# Minibinder design against Spore-associated protein A

Target, Spore-associated protein A from an unclassified Streptomyces: MTISPVAHAGGYGCAGNLIDQHRAVAYPGQVLYGYFYLYYDPATGRNCGVMVSNTDGGSGVSKPMVAGIYVCNTPPGTLCNSASTWDEDAGNYKTFAGPVSVNAAGKCISVGGSIEYAGRKAIVDTDSYHCG

Starting binder: KKVRGKFKYGDVEMESPEEMIKWLEEMIKIVKDILKKNKNASQDLKDFLEELLENYDEVRLDYKKEAIRRNNQ

All structures and binding effects described here were predicted by computation, and none was measured.

## The binder's second helix

The first mutant, Glu50Gln with Glu54Ile and Lys65Tyr, ranked worse than the starting binder, which remained the parent sequence. Neither could be placed reliably on the target, so contacts offered no explanation.

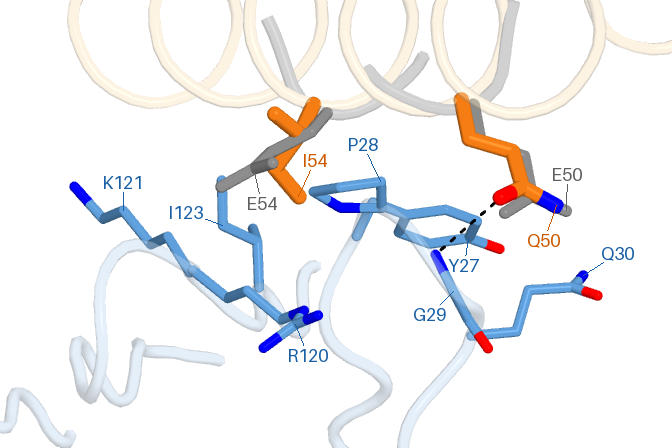
Glu50Gln and Glu54Ile near target Tyr27, Gln30 and Lys121, with old side chains in gray, new ones in orange and target residues in blue. Here and below, any dashes link polar atoms that lie close in one sampled model; the text follows the consensus of the predictions, so the two can differ.

Glu58Asp with Arg60Gln also came out behind in the prediction. The pair shortened an acidic side chain and removed a positive charge on helix 2, and the binding mode stayed unresolved.

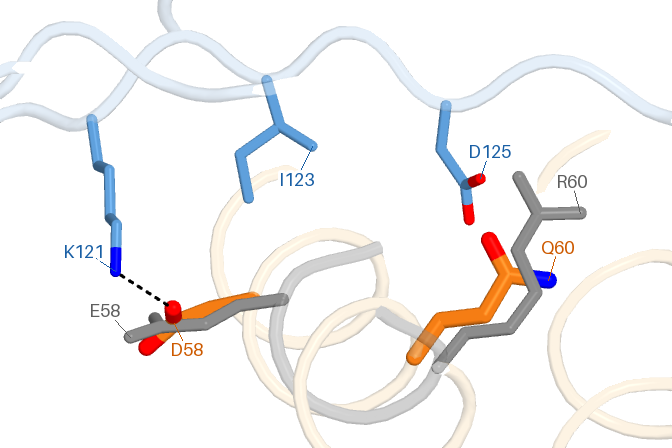
Glu58Asp and Arg60Gln near target Lys121, Ile123 and Asp125.

Asp11Glu with Leu61Trp ranked better and became the parent sequence. The binder now had a defined position, with Trp61 against target Val66, Gly113, Ile123 and Asp125. Glycine leaves room on a strand surface, which a broad indole ring can fill. Binder Glu11, in strand 2, made no lasting contact, so the tryptophan was the likelier cause, though it was not tested alone.

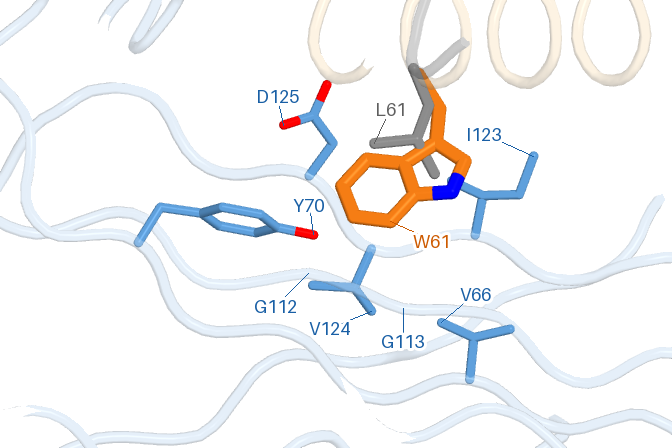
Leu61Trp beside target Val66, Gly113, Ile123 and Asp125.

Trp61Glu with Asn72Glu was computed to be strongly unfavorable, and the binder lost its defined position. One carboxylate replaced the indole on a largely nonpolar patch, and another replaced the loop asparagine that had rested on target Trp86. The cost of burying charge may have contributed.

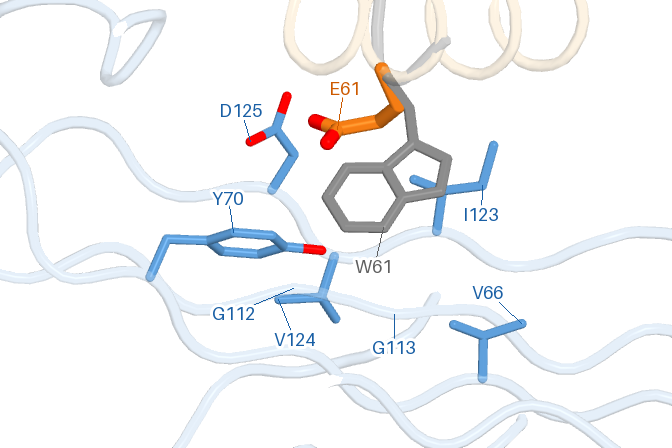
Trp61Glu, overlaid on the parent's pose, near target Val66, Gly113 and Ile123.

## Around target Leu79 and Asn81

Gly5Val with Ala67Ser ranked far better, and both mutations were carried forward. Binder Ser67 lay against target Asn81 as the alanine had, while binder Tyr63 gained contact with target Leu79. Val5, in the binder's first strand, had no stable target contact but may have stiffened the fold. The contacts did not show which mutation mattered more.

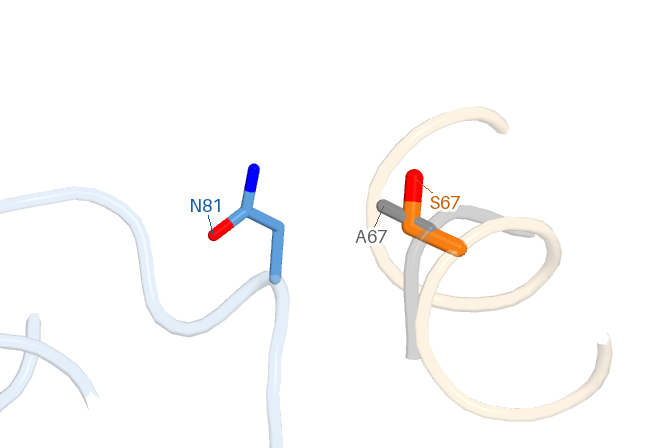
Ala67Ser next to target Asn81.

Asp47Leu, Ser67Leu and Ile68Leu together came out far behind in the prediction. The first two positions kept their respective target partners, Pro28 and Asn81. Binder Leu68 still met target Tyr70 but lost Trp86, and binder Tyr63 left target Leu79. Isoleucine's branching may have fitted the two aromatic residues better.

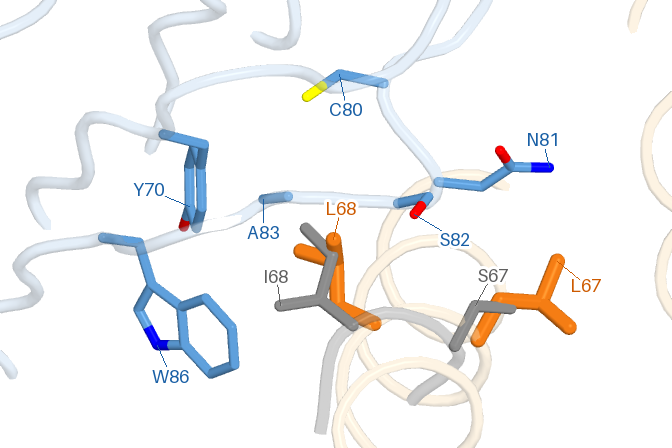
Ile68Leu and Ser67Leu near target Tyr70, Asn81 and Trp86.

Arg60Met with Arg69Gly ranked far worse. Methionine preserved the packing against target Leu79 but could not replace the salt bridges to Asp125 and Asp127. Glycine gave up a bridge to target Glu88, which binder Lys65 took over, and may also have loosened the helix.

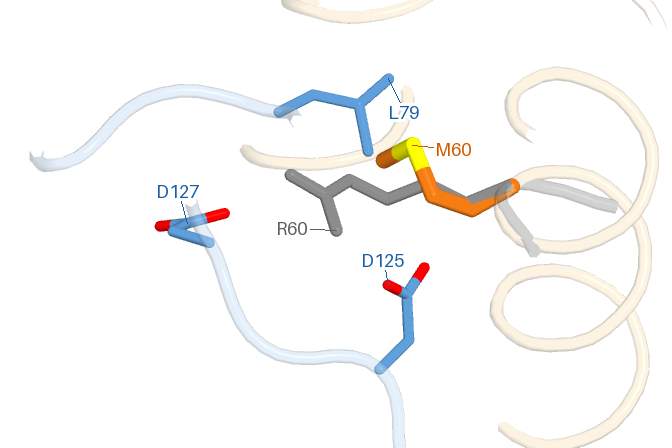
Arg60Met beside target Leu79, Asp125 and Asp127.

## Along the target's strands

Glu58Pro with Ser67Pro was computed to be highly unfavorable. Binder Glu58 had paired with target Lys121 and leaned on Ile123, and binder Ser67 had touched target Asn81, but the mutant had no reliable placement. Proline lacks the backbone hydrogen a helix needs, so helix 2 was probably distorted.

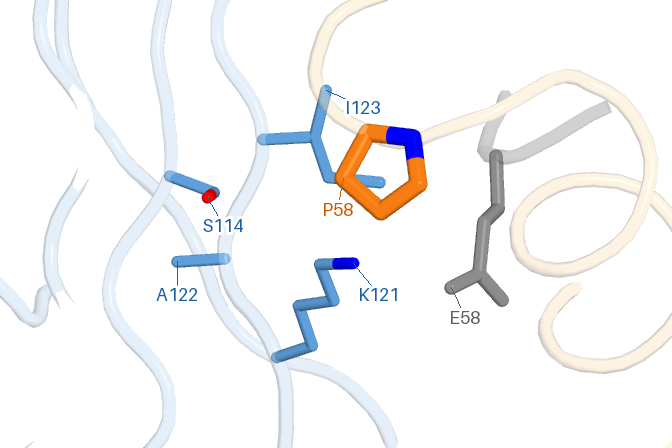
Glu58Pro, overlaid on the parent's pose, near target Lys121 and Ile123.

The mutant carrying Glu50Phe, Asp57Phe and Lys64Tyr ranked far worse, again without a settled binding mode. Binder Glu50 had hydrogen-bonded to target Gln30 and the Gly29 backbone, while binder Lys64 had bonded to target Ser110 and paired with Asp125. Binder Asp57 had only grazed target Ile123. Bulky rings presumably could not stand in for the polar interactions.

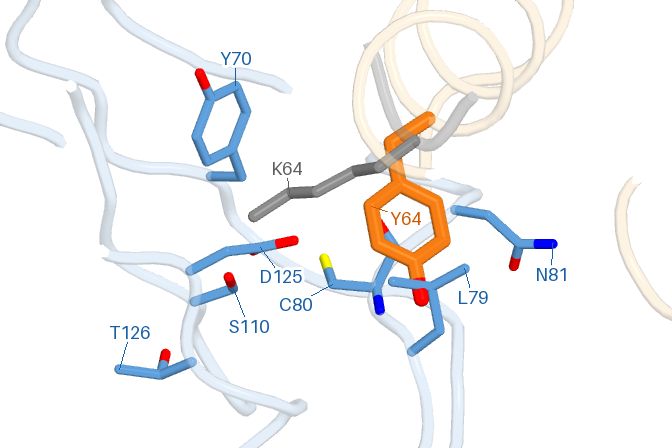
Lys64Tyr, overlaid on the parent's pose, near target Tyr70, Ser110 and Asp125.

Glu58Asp with Lys65Gln came out about level in the prediction and was not kept. Binder Asp58 retained its contacts with target Lys121 and Ile123, and binder Gln65 hydrogen-bonded to target Tyr70, which the lysine had only brushed. That gain may have been offset as binder Trp61 and Lys64 lost packing against target Ile123 and Asp125, respectively.

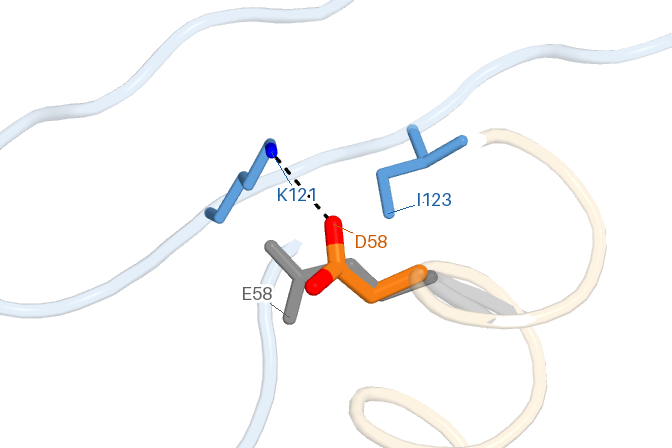
Glu58Asp beside target Lys121 and Ile123.

Lys32Glu, Tyr56His and Arg70Glu together ranked far better, giving the next parent sequence. None of these binder positions held a target contact before or after, so the effect was presumably indirect. Binder Asp57 settled against target Ile123, and binder Arg60 gained a hydrogen bond to the target's Asp125 backbone. A like-charge approach between binder Glu25 and target Asp127 disappeared, as did the packing of binder Ile21 and Asp47 against the target.

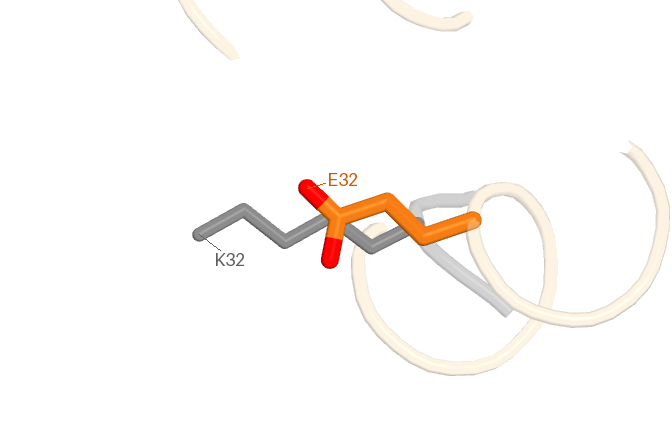
Lys32Glu, with the old binder overlaid on the new pose and no target residue close enough to draw.

## Around target Asp125 and Tyr27

Arg60Trp, Lys64Tyr and Asn71Phe came out far behind in the prediction, leaving the binder without a dependable position. Binder Asn71 had only skimmed target Asn81, whereas both basic residues had formed salt bridges with target Asp125. Losing those charges was the more plausible cause.

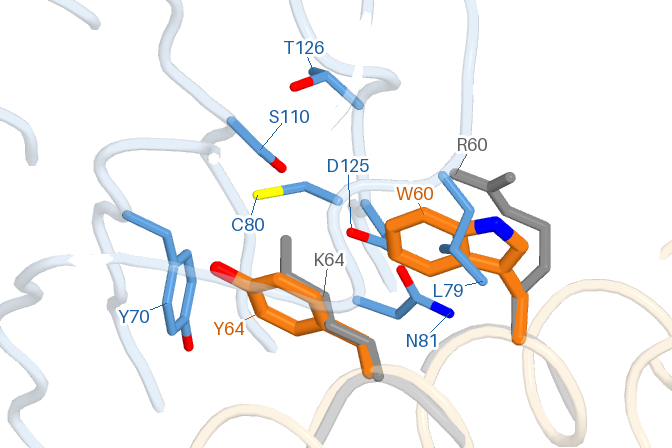
Lys64Tyr and Arg60Trp, overlaid on the parent's pose, near target Leu79, Ser110 and Asp125.

Lys64Arg with Ile68Ser and Asn71Tyr ranked far worse. Arginine kept the bonds to target Ser110 and Asp125, though not the contact with Cys80. The small serine reached target Tyr70 but no longer Ala83 or Trp86. That lost nonpolar packing may have outweighed several new contacts, including those of binder Tyr71 with target Asn73, Ala83 and Ser84.

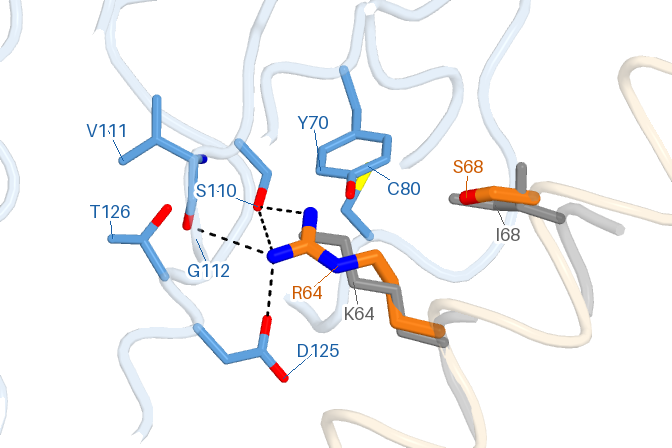
Lys64Arg and Ile68Ser near target Tyr70, Cys80, Ser110 and Asp125.

The pair Arg60Ile and Tyr63Leu was computed to be strongly unfavorable. Isoleucine scarcely reached the target and gave up the salt bridges to its Asp125 and Asp127. Leucine lost the tyrosine's contacts with target Leu79 and Asn81, suggesting that reach mattered there.

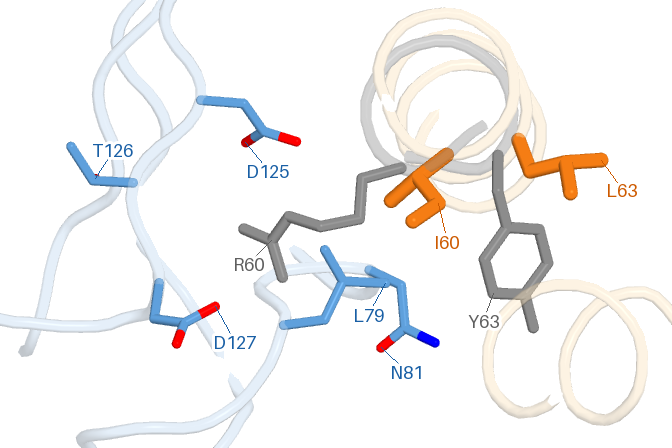
Arg60Ile and Tyr63Leu near target Leu79, Asn81, Asp125 and Asp127.

Combining Glu58Thr, Trp61Tyr and Lys64Tyr gave a mutant that ranked far worse. Binder position 58 stayed marginal, while the smaller ring at 61 kept target Gly113 and Ile123, gained Ser114, and lost Gly112 and Asp125. Binder Tyr64 lay against target Leu79 and Asn81 instead of bonding to Ser110 and Asp125. Every mutant with Lys64Tyr fell far behind, although it never occurred alone.

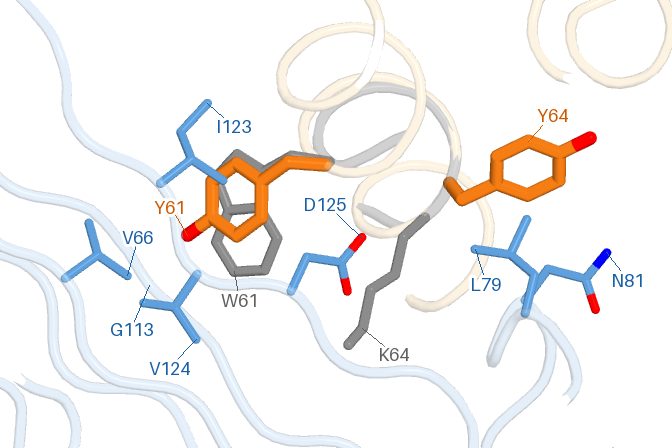
Trp61Tyr and Lys64Tyr near target Leu79, Asn81, Gly113 and Ile123.

Glu50Ala with Tyr63Glu came out behind in the prediction. Alanine lost the hydrogen bonds to target Gly29 and Gln30 and hardly reached Tyr27. Binder Glu63 still touched target Leu79 and hydrogen-bonded to Asn81, so the loss at position 50 seemed the likelier cost.

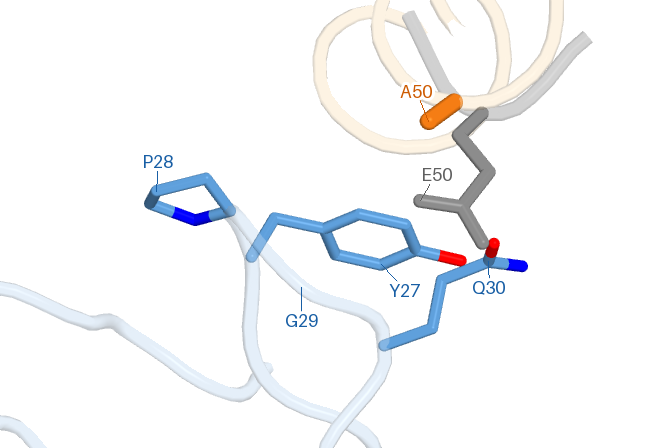
Glu50Ala beside target Tyr27, Pro28, Gly29 and Gln30.

Glu50Ala with Arg60Tyr and Ser67Thr ranked far worse. Alanine shed the same hydrogen bonds, and threonine stayed against target Asn81, which binder Tyr63 no longer reached. Binder Tyr60 lay on target Leu79 and Asp125 and hydrogen-bonded to Asp127, but a neutral hydroxyl was probably a poor substitute for arginine's charge.

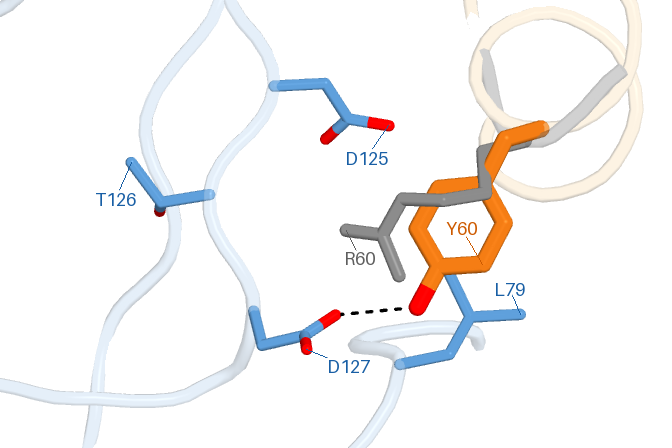
Arg60Tyr beside target Leu79, Asp125 and Asp127.

## The whole interface

The best design carried Gly5Val, Asp11Glu, Lys32Glu, Tyr56His, Leu61Trp, Ala67Ser and Arg70Glu. It ranked far better than the start and had a confidently predicted interface.

Final sequence: KKVRVKFKYGEVEMESPEEMIKWLEEMIKIVEDILKKNKNASQDLKDFLEELLENHDEVRWDYKKESIRENNQ

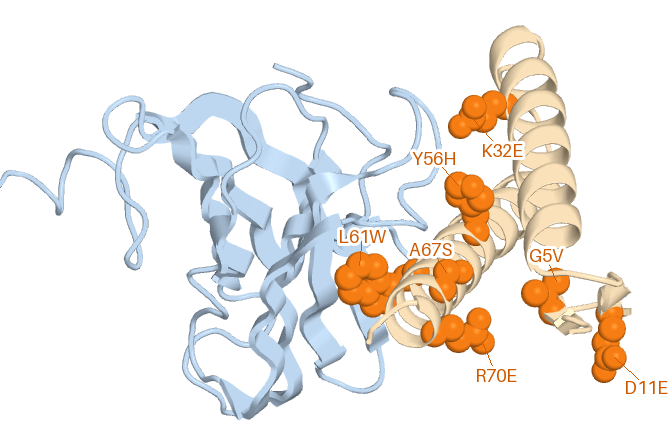
The final complex, with the target in pale blue, the binder in pale orange and side chains that differ from the start as orange spheres.

The predictions favored a helix that combined positive charge with well-fitted nonpolar side chains. At its center, binder Trp61 covered target Gly112, Gly113 and Ile123. Binder Arg60 paired with target Asp125 and Asp127, and binder Lys64 with target Asp125 and Ser110. Toward one end, binder Ile68 met target Tyr70 and Trp86, while binder Tyr63 and the small Ser67 lined the target loop around Asn81. At the other, binder Glu50 hydrogen-bonded to target Gly29 and Gln30 and joined binder Leu53 and Glu54 around target Tyr27.

Because mutations came in groups, these preferences remained inferences. The predictions tolerated aspartate at binder position 58 together with glutamine at 65, and rewarded some changes away from the contact face. They disfavored mutants with an uncharged residue at 60, tyrosine at 64, glutamate or tyrosine at 61, leucine or serine at 68, a replacement for glutamate at 50, or prolines within helix 2.